Nanobody mutations at a helical surface of a DUF3024 protein

The surface covered by this nanobody is largely helical, with contributions from an N-terminal loop and neighbouring strands. It belongs to a DUF3024 domain-containing protein from unclassified Candidatus Omnitrophota. All structures and binding effects described here are computed rather than measured.

The target sequence is: MSQDKLMFHMLSRLDRFGHEKLPLQIIKEKQSYIIGHKRNRFSDGSEFLDKACKLTYVKSNNIWKLYWMRADLKWHLYEEYQSLDDLLEEVKKDPNGCFWG

The starting nanobody sequence is: EVQLVESGGGLVEAGGSLRLSCVASGLTSSLYDMAWFRQVPGQEREFVSHIFVDLNVTYYADSVKGRFTISRDNAKNAMYLQMNELKPDDTAVYYCAADTDEYGDPLSPSGYQFWGQGTQVTVSS

Here is the predicted structure of the unmutated complex.
């Protein structure tokens, strides 16, 4: 399997989150990871990522930045975490309804 | 030749603590991640905890979360597992594992190229 080990960590931590019929997917973009559900477009059956959040690790500060997508279709900072586990738990519980709708 | 040497195992009463150490030597390339696994006779190796070398990111099996803490000393090429509130179910041979590849499954034994010989932890009731 050719997946990034950090993605395995994230997927394993989130494995019980979301809908079983909507598999989670994580894509890496430079210093960031984007998490969402794989979905299929009704029009042609093509796959797309329904993006829920973005994570960025800032090595200089040893922090994780968590972003969510707002109605303006831009990433907005949600919170900063020293622990990736604490970040992933927040995404999983989604107490403010920001990530999974 | 890469060698991983575990130490710190022993016999401890339930509720007690132990600190395991794993020292890596003979490295010709940088390690990417390290992990602890444990094995009870007749069972497969069980994932315990994982740490990235250059990313201070850790992961724990649910059965040990809140009781065990993994850490690294990069200057010594060492990894530690602080085990608190030990239970008889924690009795096992603990193995240090390490790998140089950023790809693979870090929660599976197959994700690791290097292994130590193991150190016995026995928790009595």
């Amino acid at each position: 399997m050719s997946q990034d080990k950090l993605m395995f960590h994230m997927l394993s931590r989130l494995d019980r989150f979301g809908h079983e019929k909507l598999p989670l997917q994580i894509i890496k973009e430079k210093q960031s990871y984007i998490i969402g559900h794989k979905r299929n477009r009704f029009s042609d059956g093509s796959e797309f990522l329904d993006k829920a959040c973005k994570l960025t690790y800032v090595k200089s500060n040893n922090i994780w930045k968590l972003y969510w997508m707002r109605a303006d279709l831009k990433w907005h900072l949600y919170e900063e975490y020293q622990s990736l586990d604490d970040l992933l738990e927040e995404v999983k519980k989604d107490p403010n309804g920001c990530f999974w709708g | 030749e890469v060698q991983l040497v575990e130490s710190g195992g022993g016999l401890v009463e339930a509720g007690g603590s132990l600190r395991l150490s794993c020292v890596a030597s003979g490295l010709t390339s940088s390690l990417y991640d390290m992990a602890w696994f444990r094995q009870v006779p007749g069972q497969e190796r069980e994932f315990v905890s994982h740490i990235f070398v250059d990313l201070n990111v850790t992961y724990y099996a649910d059965s040990v979360k809140g009781r065990f803490t993994i850490s690294r000393d990069n200057a010594k090429n060492a990894m530690y597992l602080q085990m608190n509130e030990l239970k008889p179910d924690d009795t096992a041979v603990y193995y240090c594992a390490a790998d140089t590849d950023e790809y693979g499954d870090p929660l599976s034994p197959s994700g690791y190229q290097f292994w130590g010989q193991g150190t016995q932890v026995t928790v009595s009731s």

Numbering is sequential along each chain and follows no antibody scheme. Every mutation lies in the binder, and each candidate is made from and compared with the current lead, initially the starting nanobody.

The first candidate carries p.Phe52Arg in CDR2, and the predicted verdict is strongly detrimental. Binder Phe52 rests against target Lys5 and Leu6, whereas the arginine variant cannot be placed reliably. Exchanging a hydrophobic ring for a positive charge beside a lysine plausibly costs packing and adds repulsion.

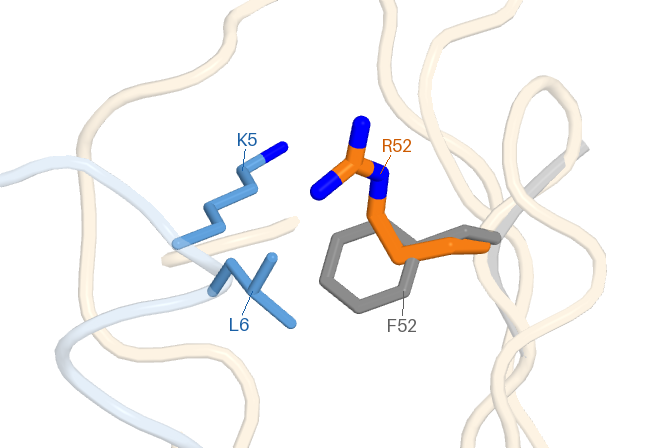
The p.Phe52Arg variant is overlaid on the earlier pose, with the old side chain gray, the new one orange, and target Lys5 and Leu6 blue. Dashes in these pictures mark polar contacts in a single prediction; the text counts only contacts that most of the models share.

Pairing p.Val57Tyr in CDR2 with p.Tyr103Ile in CDR3 is computed to be favorable. Binder Val57 touches only target Leu84; tyrosine also reaches His9 and Asp85, hydrogen bonding to the latter. Binder Ile103 keeps the contact with target Asp4 but gives up Ser2 and Gln3, while binder His50 and Phe52 gain contacts with target His9. The reach and hydroxyl of the new tyrosine offer an explanation, although this comparison cannot divide the credit. Both mutations enter the current lead.

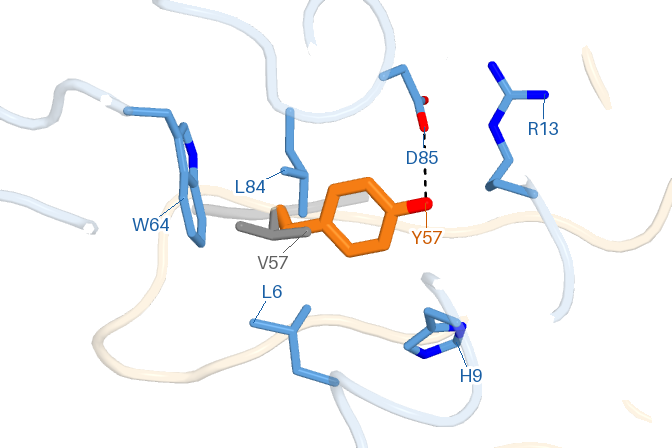
The p.Val57Tyr mutation is shown with target His9, Leu84 and Asp85.

Versus the current lead, the CDR2 variant p.His50Trp is predicted to be a far weaker binder. Binder His50 lies against target His9 and hydrogen bonds to it, but tryptophan yields no dependable model of the complex. The larger ring may be hard to accommodate in this particular background.

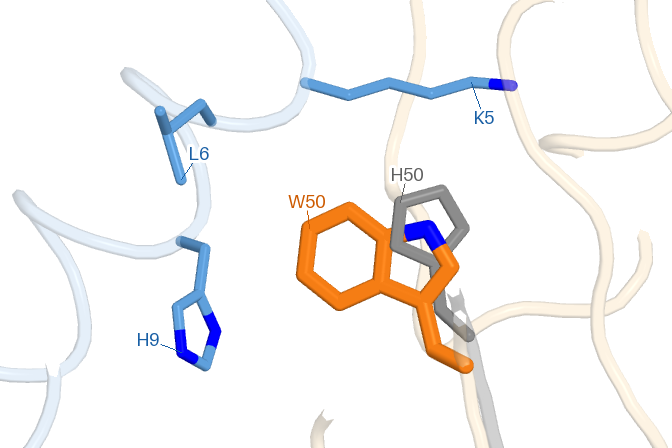
The p.His50Trp mutation is shown near target Lys5, Leu6 and His9.

With p.Leu55Tyr in CDR2 and p.Leu107Ser in CDR3, the target is expected to be engaged about as well as by the current lead. Binder Leu55 contacts target Tyr57, and tyrosine extends this to Leu6 and Trp64, while binder Asn56 gains hydrogen bonds to target Trp64 and the Asn62 backbone. Serine at 107 loses the leucine's glancing contact with target His9. The extra contacts bring no evident advantage, and neither mutation is kept.

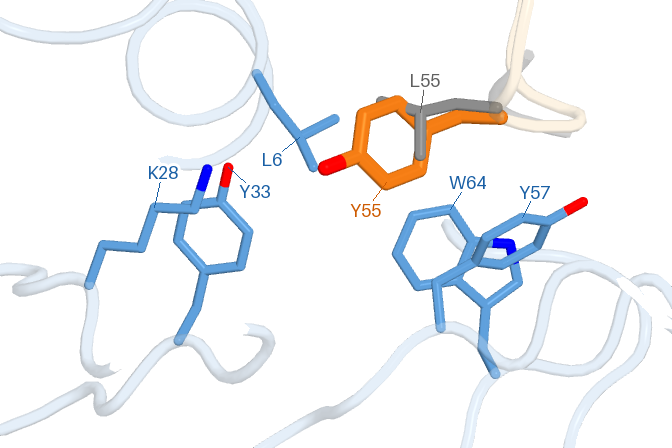
The p.Leu55Tyr mutation is shown with target Leu6, Tyr57 and Trp64.

The mutation p.Leu107Tyr improves predicted affinity for the target. Where leucine only grazes target His9, tyrosine lies against both Phe8 and His9, with hydrogen bonds to His9 and the Phe8 backbone. An aromatic ring with a polar tip appears well suited to this stretch of helix, which offers both rings and hydrogen-bonding partners. This candidate becomes the current lead.

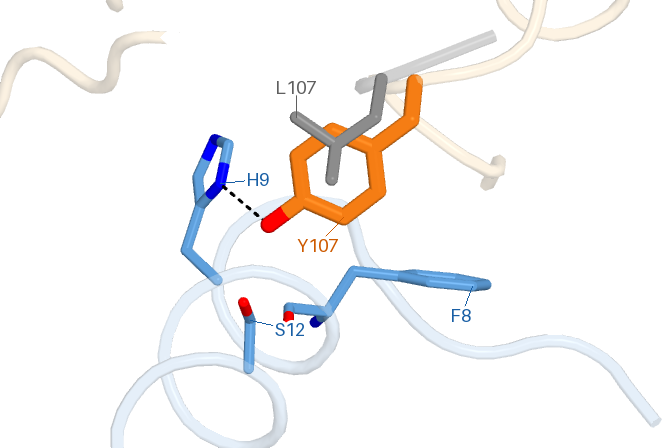
The p.Leu107Tyr mutation is shown beside target Phe8, His9 and Ser12.

Assessed in this new background, p.His50Trp is predicted to be essentially inconsequential. Tryptophan contacts target Lys5 and His9 but lacks the histidine's hydrogen bond. Binder Tyr57 and Tyr107 gain hydrogen bonds to target His9 and Ser12, respectively, while binder Phe52 loses packing and Tyr59 loses its bond to target Ser12. These changes may cancel, and the contrast with the earlier attempt suggests that tolerance of tryptophan depends on its surroundings. The binder keeps His50.

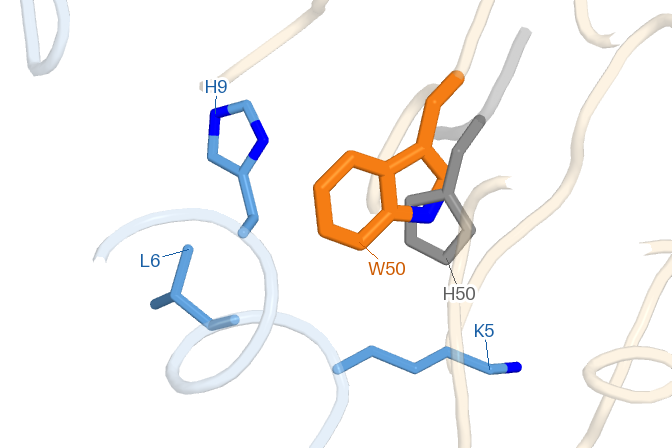
The p.His50Trp mutation is shown with target Lys5, Leu6 and His9.

The CDR3 combination of p.Gly104Phe and p.Gly111Tyr is modelled as highly unfavorable. Both glycines form backbone hydrogen bonds, Gly104 with target Gln3 and Gly111 with target Lys5, and the double mutant has no credible bound arrangement. Glycine permits close approaches and backbone angles that aromatic residues may not, although either mutation could be responsible.

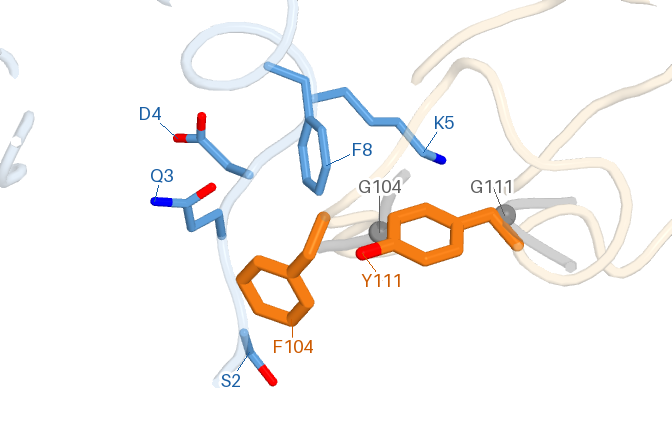
The p.Gly104Phe and p.Gly111Tyr mutations are overlaid on the earlier pose near target Gln3, Lys5 and Phe8.

Relative to the current lead, the candidate with p.Asp54Met in CDR2 and p.Asp99Leu in CDR3 is expected to bind much more weakly. Binder Asp54 forms a salt bridge with target Lys59, and binder Asp99 forms one with target Lys5. The hydrophobic replacements can supply neither, which may explain why no reliable complex emerges, though their separate costs are unknown.

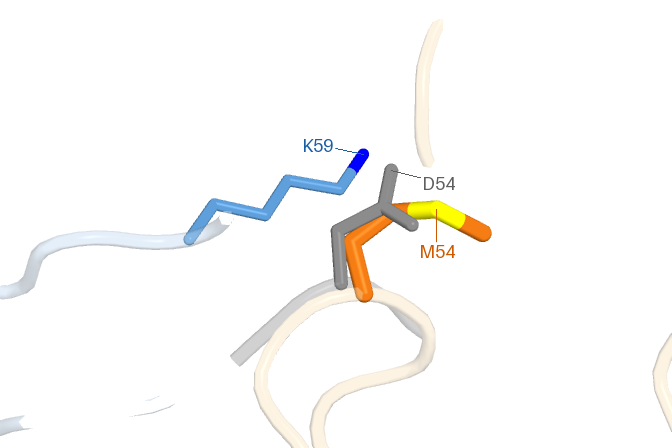
The p.Asp54Met mutation is overlaid on the earlier pose beside target Lys59.

With p.Gly104Tyr alone in place, predicted engagement of the target is far worse than by the current lead. The glycine's backbone pairs with that of target Gln3, whereas the variant's position is uncertain. One aromatic substitution here is thus enough for a large loss, probably because this close approach requires a small, flexible residue.

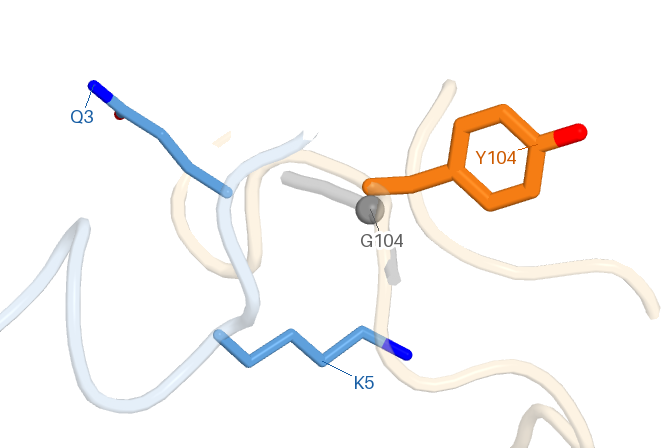
The p.Gly104Tyr mutation is shown with target Gln3 and Lys5.

Nearby in CDR3, p.Pro106Tyr greatly weakens computed affinity. Proline nestles against target Lys5, Phe8 and His9, and its replacement leaves no trustworthy binding geometry. The compact ring probably both fits this space and restrains the loop in a way that tyrosine cannot.

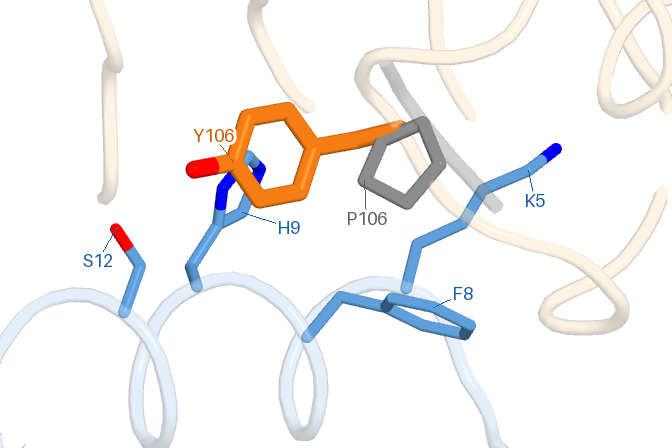
The p.Pro106Tyr variant is overlaid on the earlier pose near target Lys5, Phe8 and His9.

For the reversion p.Tyr57Val combined with p.Gly111Tyr, the predicted verdict is detrimental. Valine still touches target His9 and Leu84 but loses the tyrosine's packing against Asp85 and its hydrogen bonds to Arg13 and Asp85. Binder Tyr111 only brushes target Lys5, where glycine makes a backbone hydrogen bond, and binder His50 loses its hold on target His9. Both mutated sites lose interactions, so neither can be blamed alone.

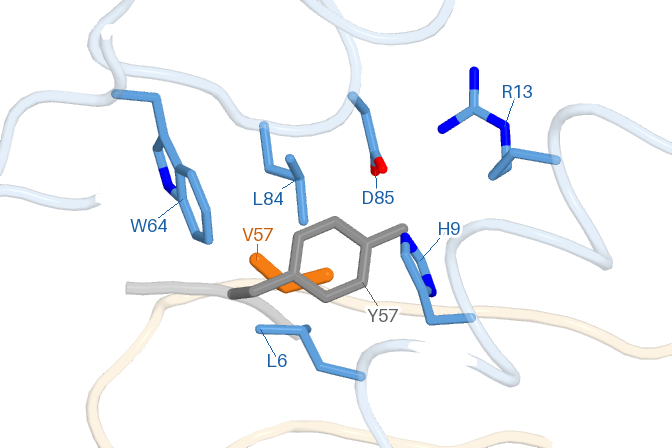
The p.Tyr57Val mutation is shown with target His9, Arg13, Leu84 and Asp85.

The modelled effect of p.Leu55Arg on binding is unfavorable. Arginine preserves the leucine's contact with target Tyr57, adds one with target Leu6 and hydrogen bonds to target Tyr33, but it also brings a positive charge close to target Lys28. Repulsion and the cost of partly burying that charge may outweigh the additions, consistent with the earlier tolerance of a neutral tyrosine.

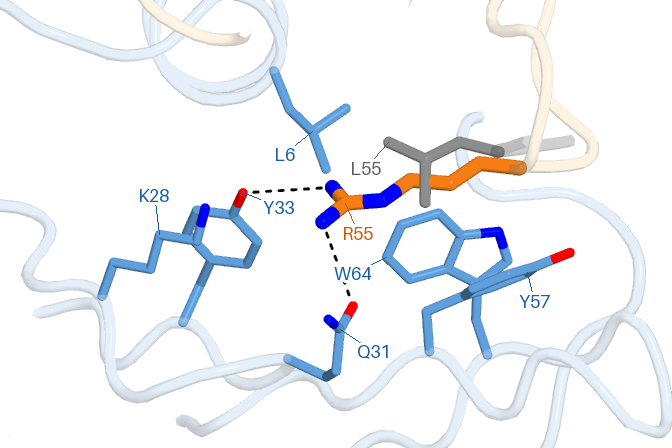
The p.Leu55Arg mutation is shown among target Leu6, Lys28, Tyr33 and Tyr57.

Against the current lead, the CDR3 candidate bearing p.Glu102Asp and p.Tyr107Leu is predicted to be the weaker binder. Aspartate reproduces the glutamate's interactions, including the salt bridge to target Lys28, the backbone bond to Lys5 and the proximity to negatively charged Asp4. Leucine, however, trades the tyrosine's packing and hydrogen bonds at target Phe8 and His9 for a marginal touch on His9. Since this reverses an individually beneficial mutation, position 107 is the likelier cause.

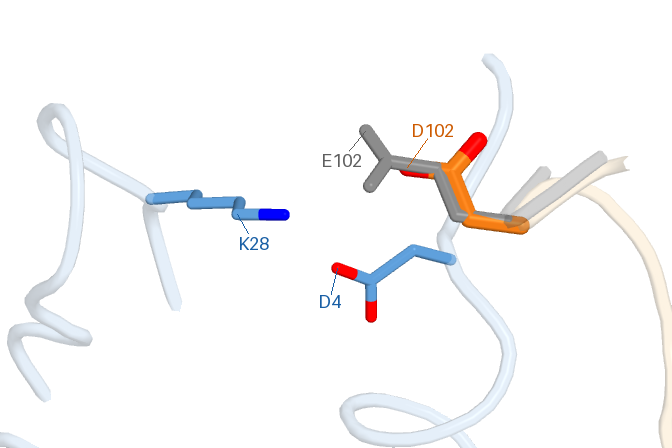
The p.Glu102Asp mutation is shown with target Asp4 and Lys28.

With p.Tyr57Phe and p.Asp99Glu in place, the target is expected to be engaged less well than by the current lead. Phenylalanine keeps contact with target His9 and Leu84 but lacks the hydroxyl for bonding to Arg13 and Asp85. Glutamate conserves the charge at 99 yet scarcely meets target Lys5, and the salt bridge disappears. Both conservative mutations therefore remove polar interactions, and either may contribute.

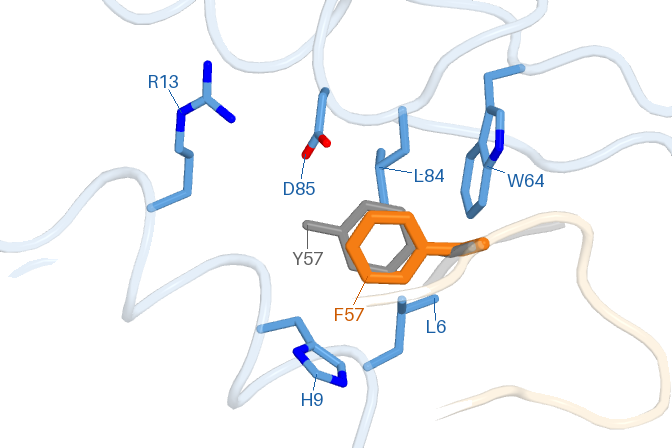
The p.Tyr57Phe mutation is shown with target His9, Arg13, Leu84 and Asp85.

On its own, p.Tyr107Pro weakens predicted affinity. Proline retains contact with target Phe8 but loses His9 and the tyrosine's hydrogen bonds. Binder Asp105 also parts from target Phe8, and binder Gly111 loses its bond to target Lys5, suggesting that the constrained backbone disturbs more of CDR3.

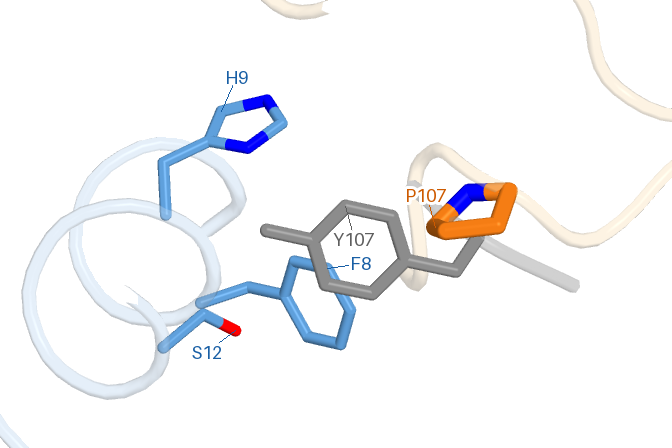
The p.Tyr107Pro mutation is shown beside target Phe8, His9 and Ser12.

For p.Tyr59Phe in CDR2, the computed verdict is beneficial. Binder Tyr59 lies against target His9 and Arg13 and hydrogen bonds to Ser12, whereas phenylalanine keeps only the His9 contact. Elsewhere, binder Leu55 reaches target Trp64 and binder Tyr57 bonds to target His9, while binder His50 and Phe52 lose contacts. The contacts do not clearly explain the gain, although removing the hydroxyl might lower the cost of shedding water. The mutation is carried forward.

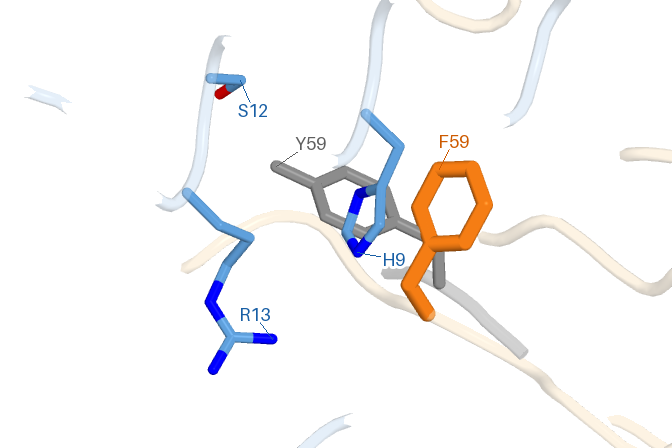
The p.Tyr59Phe mutation is shown with target His9, Ser12 and Arg13.

Together, p.Asp54Ala and p.Asp99Arg are predicted to be strongly unfavorable. In the current lead, Asp54 makes only slight contact with target Lys59, while Asp99 retains its salt bridge to target Lys5; the variant has no convincing bound position. Charge reversal beside Lys5 is the more plausible cause, but it is not tested separately.

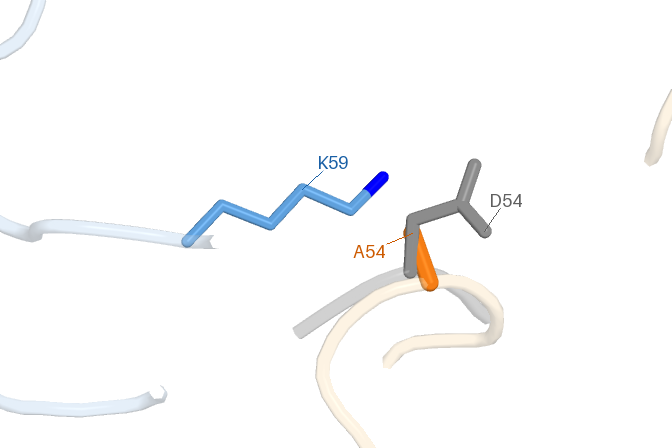
The p.Asp54Ala mutation is overlaid on the earlier pose beside target Lys59.

The best design overall combines p.Val57Tyr, p.Tyr59Phe, p.Tyr103Ile and p.Leu107Tyr. It is predicted to bind far better than the starting nanobody, with moderate confidence in the modelled interface.

Its sequence is: EVQLVESGGGLVEAGGSLRLSCVASGLTSSLYDMAWFRQVPGQEREFVSHIFVDLNYTFYADSVKGRFTISRDNAKNAMYLQMNELKPDDTAVYYCAADTDEIGDPYSPSGYQFWGQGTQVTVSS

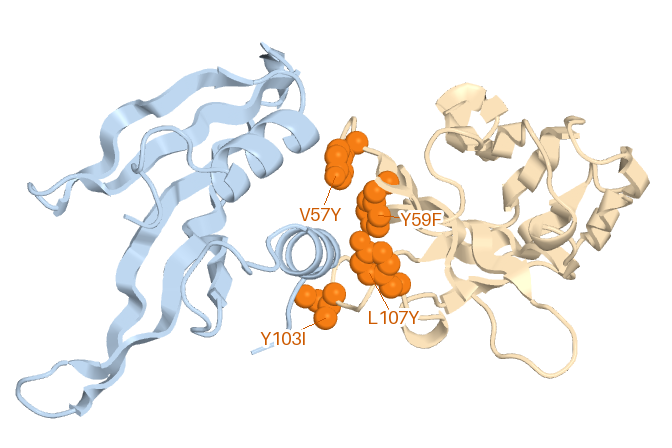
The whole final complex is shown with the target pale blue, the binder pale orange and the side chains that differ from the start as orange spheres.

Taken together, the predictions favor a binder that surrounds target His9 with aromatic rings and meets target Lys5 with acidic side chains. Tyrosine is preferred at binder position 107, against the helix bearing His9, and apparently at 57, where it also reaches target Leu84 and Asp85, although position 57 is only ever changed alongside another. At binder position 59, phenylalanine is preferred despite making fewer contacts. Binder Phe52 and Leu55 provide hydrophobic cover for target Leu6, Tyr57 and Trp64. Binder Asp33 and Asp99 pair with target Lys5, and binder Glu102 with target Lys28.

The predictions also favor keeping Gly104, Pro106 and probably Gly111, which let CDR3 lie close to the target's N-terminal segment. They argue against aromatic residues at binder positions 104 and 106, arginine at 52 or 55, proline at 107 and, on the evidence of paired mutations, any of the tested replacements for Asp99. Additional contacts alone do not ensure better predicted binding on this surface, where charge and loop shape appear to matter as well.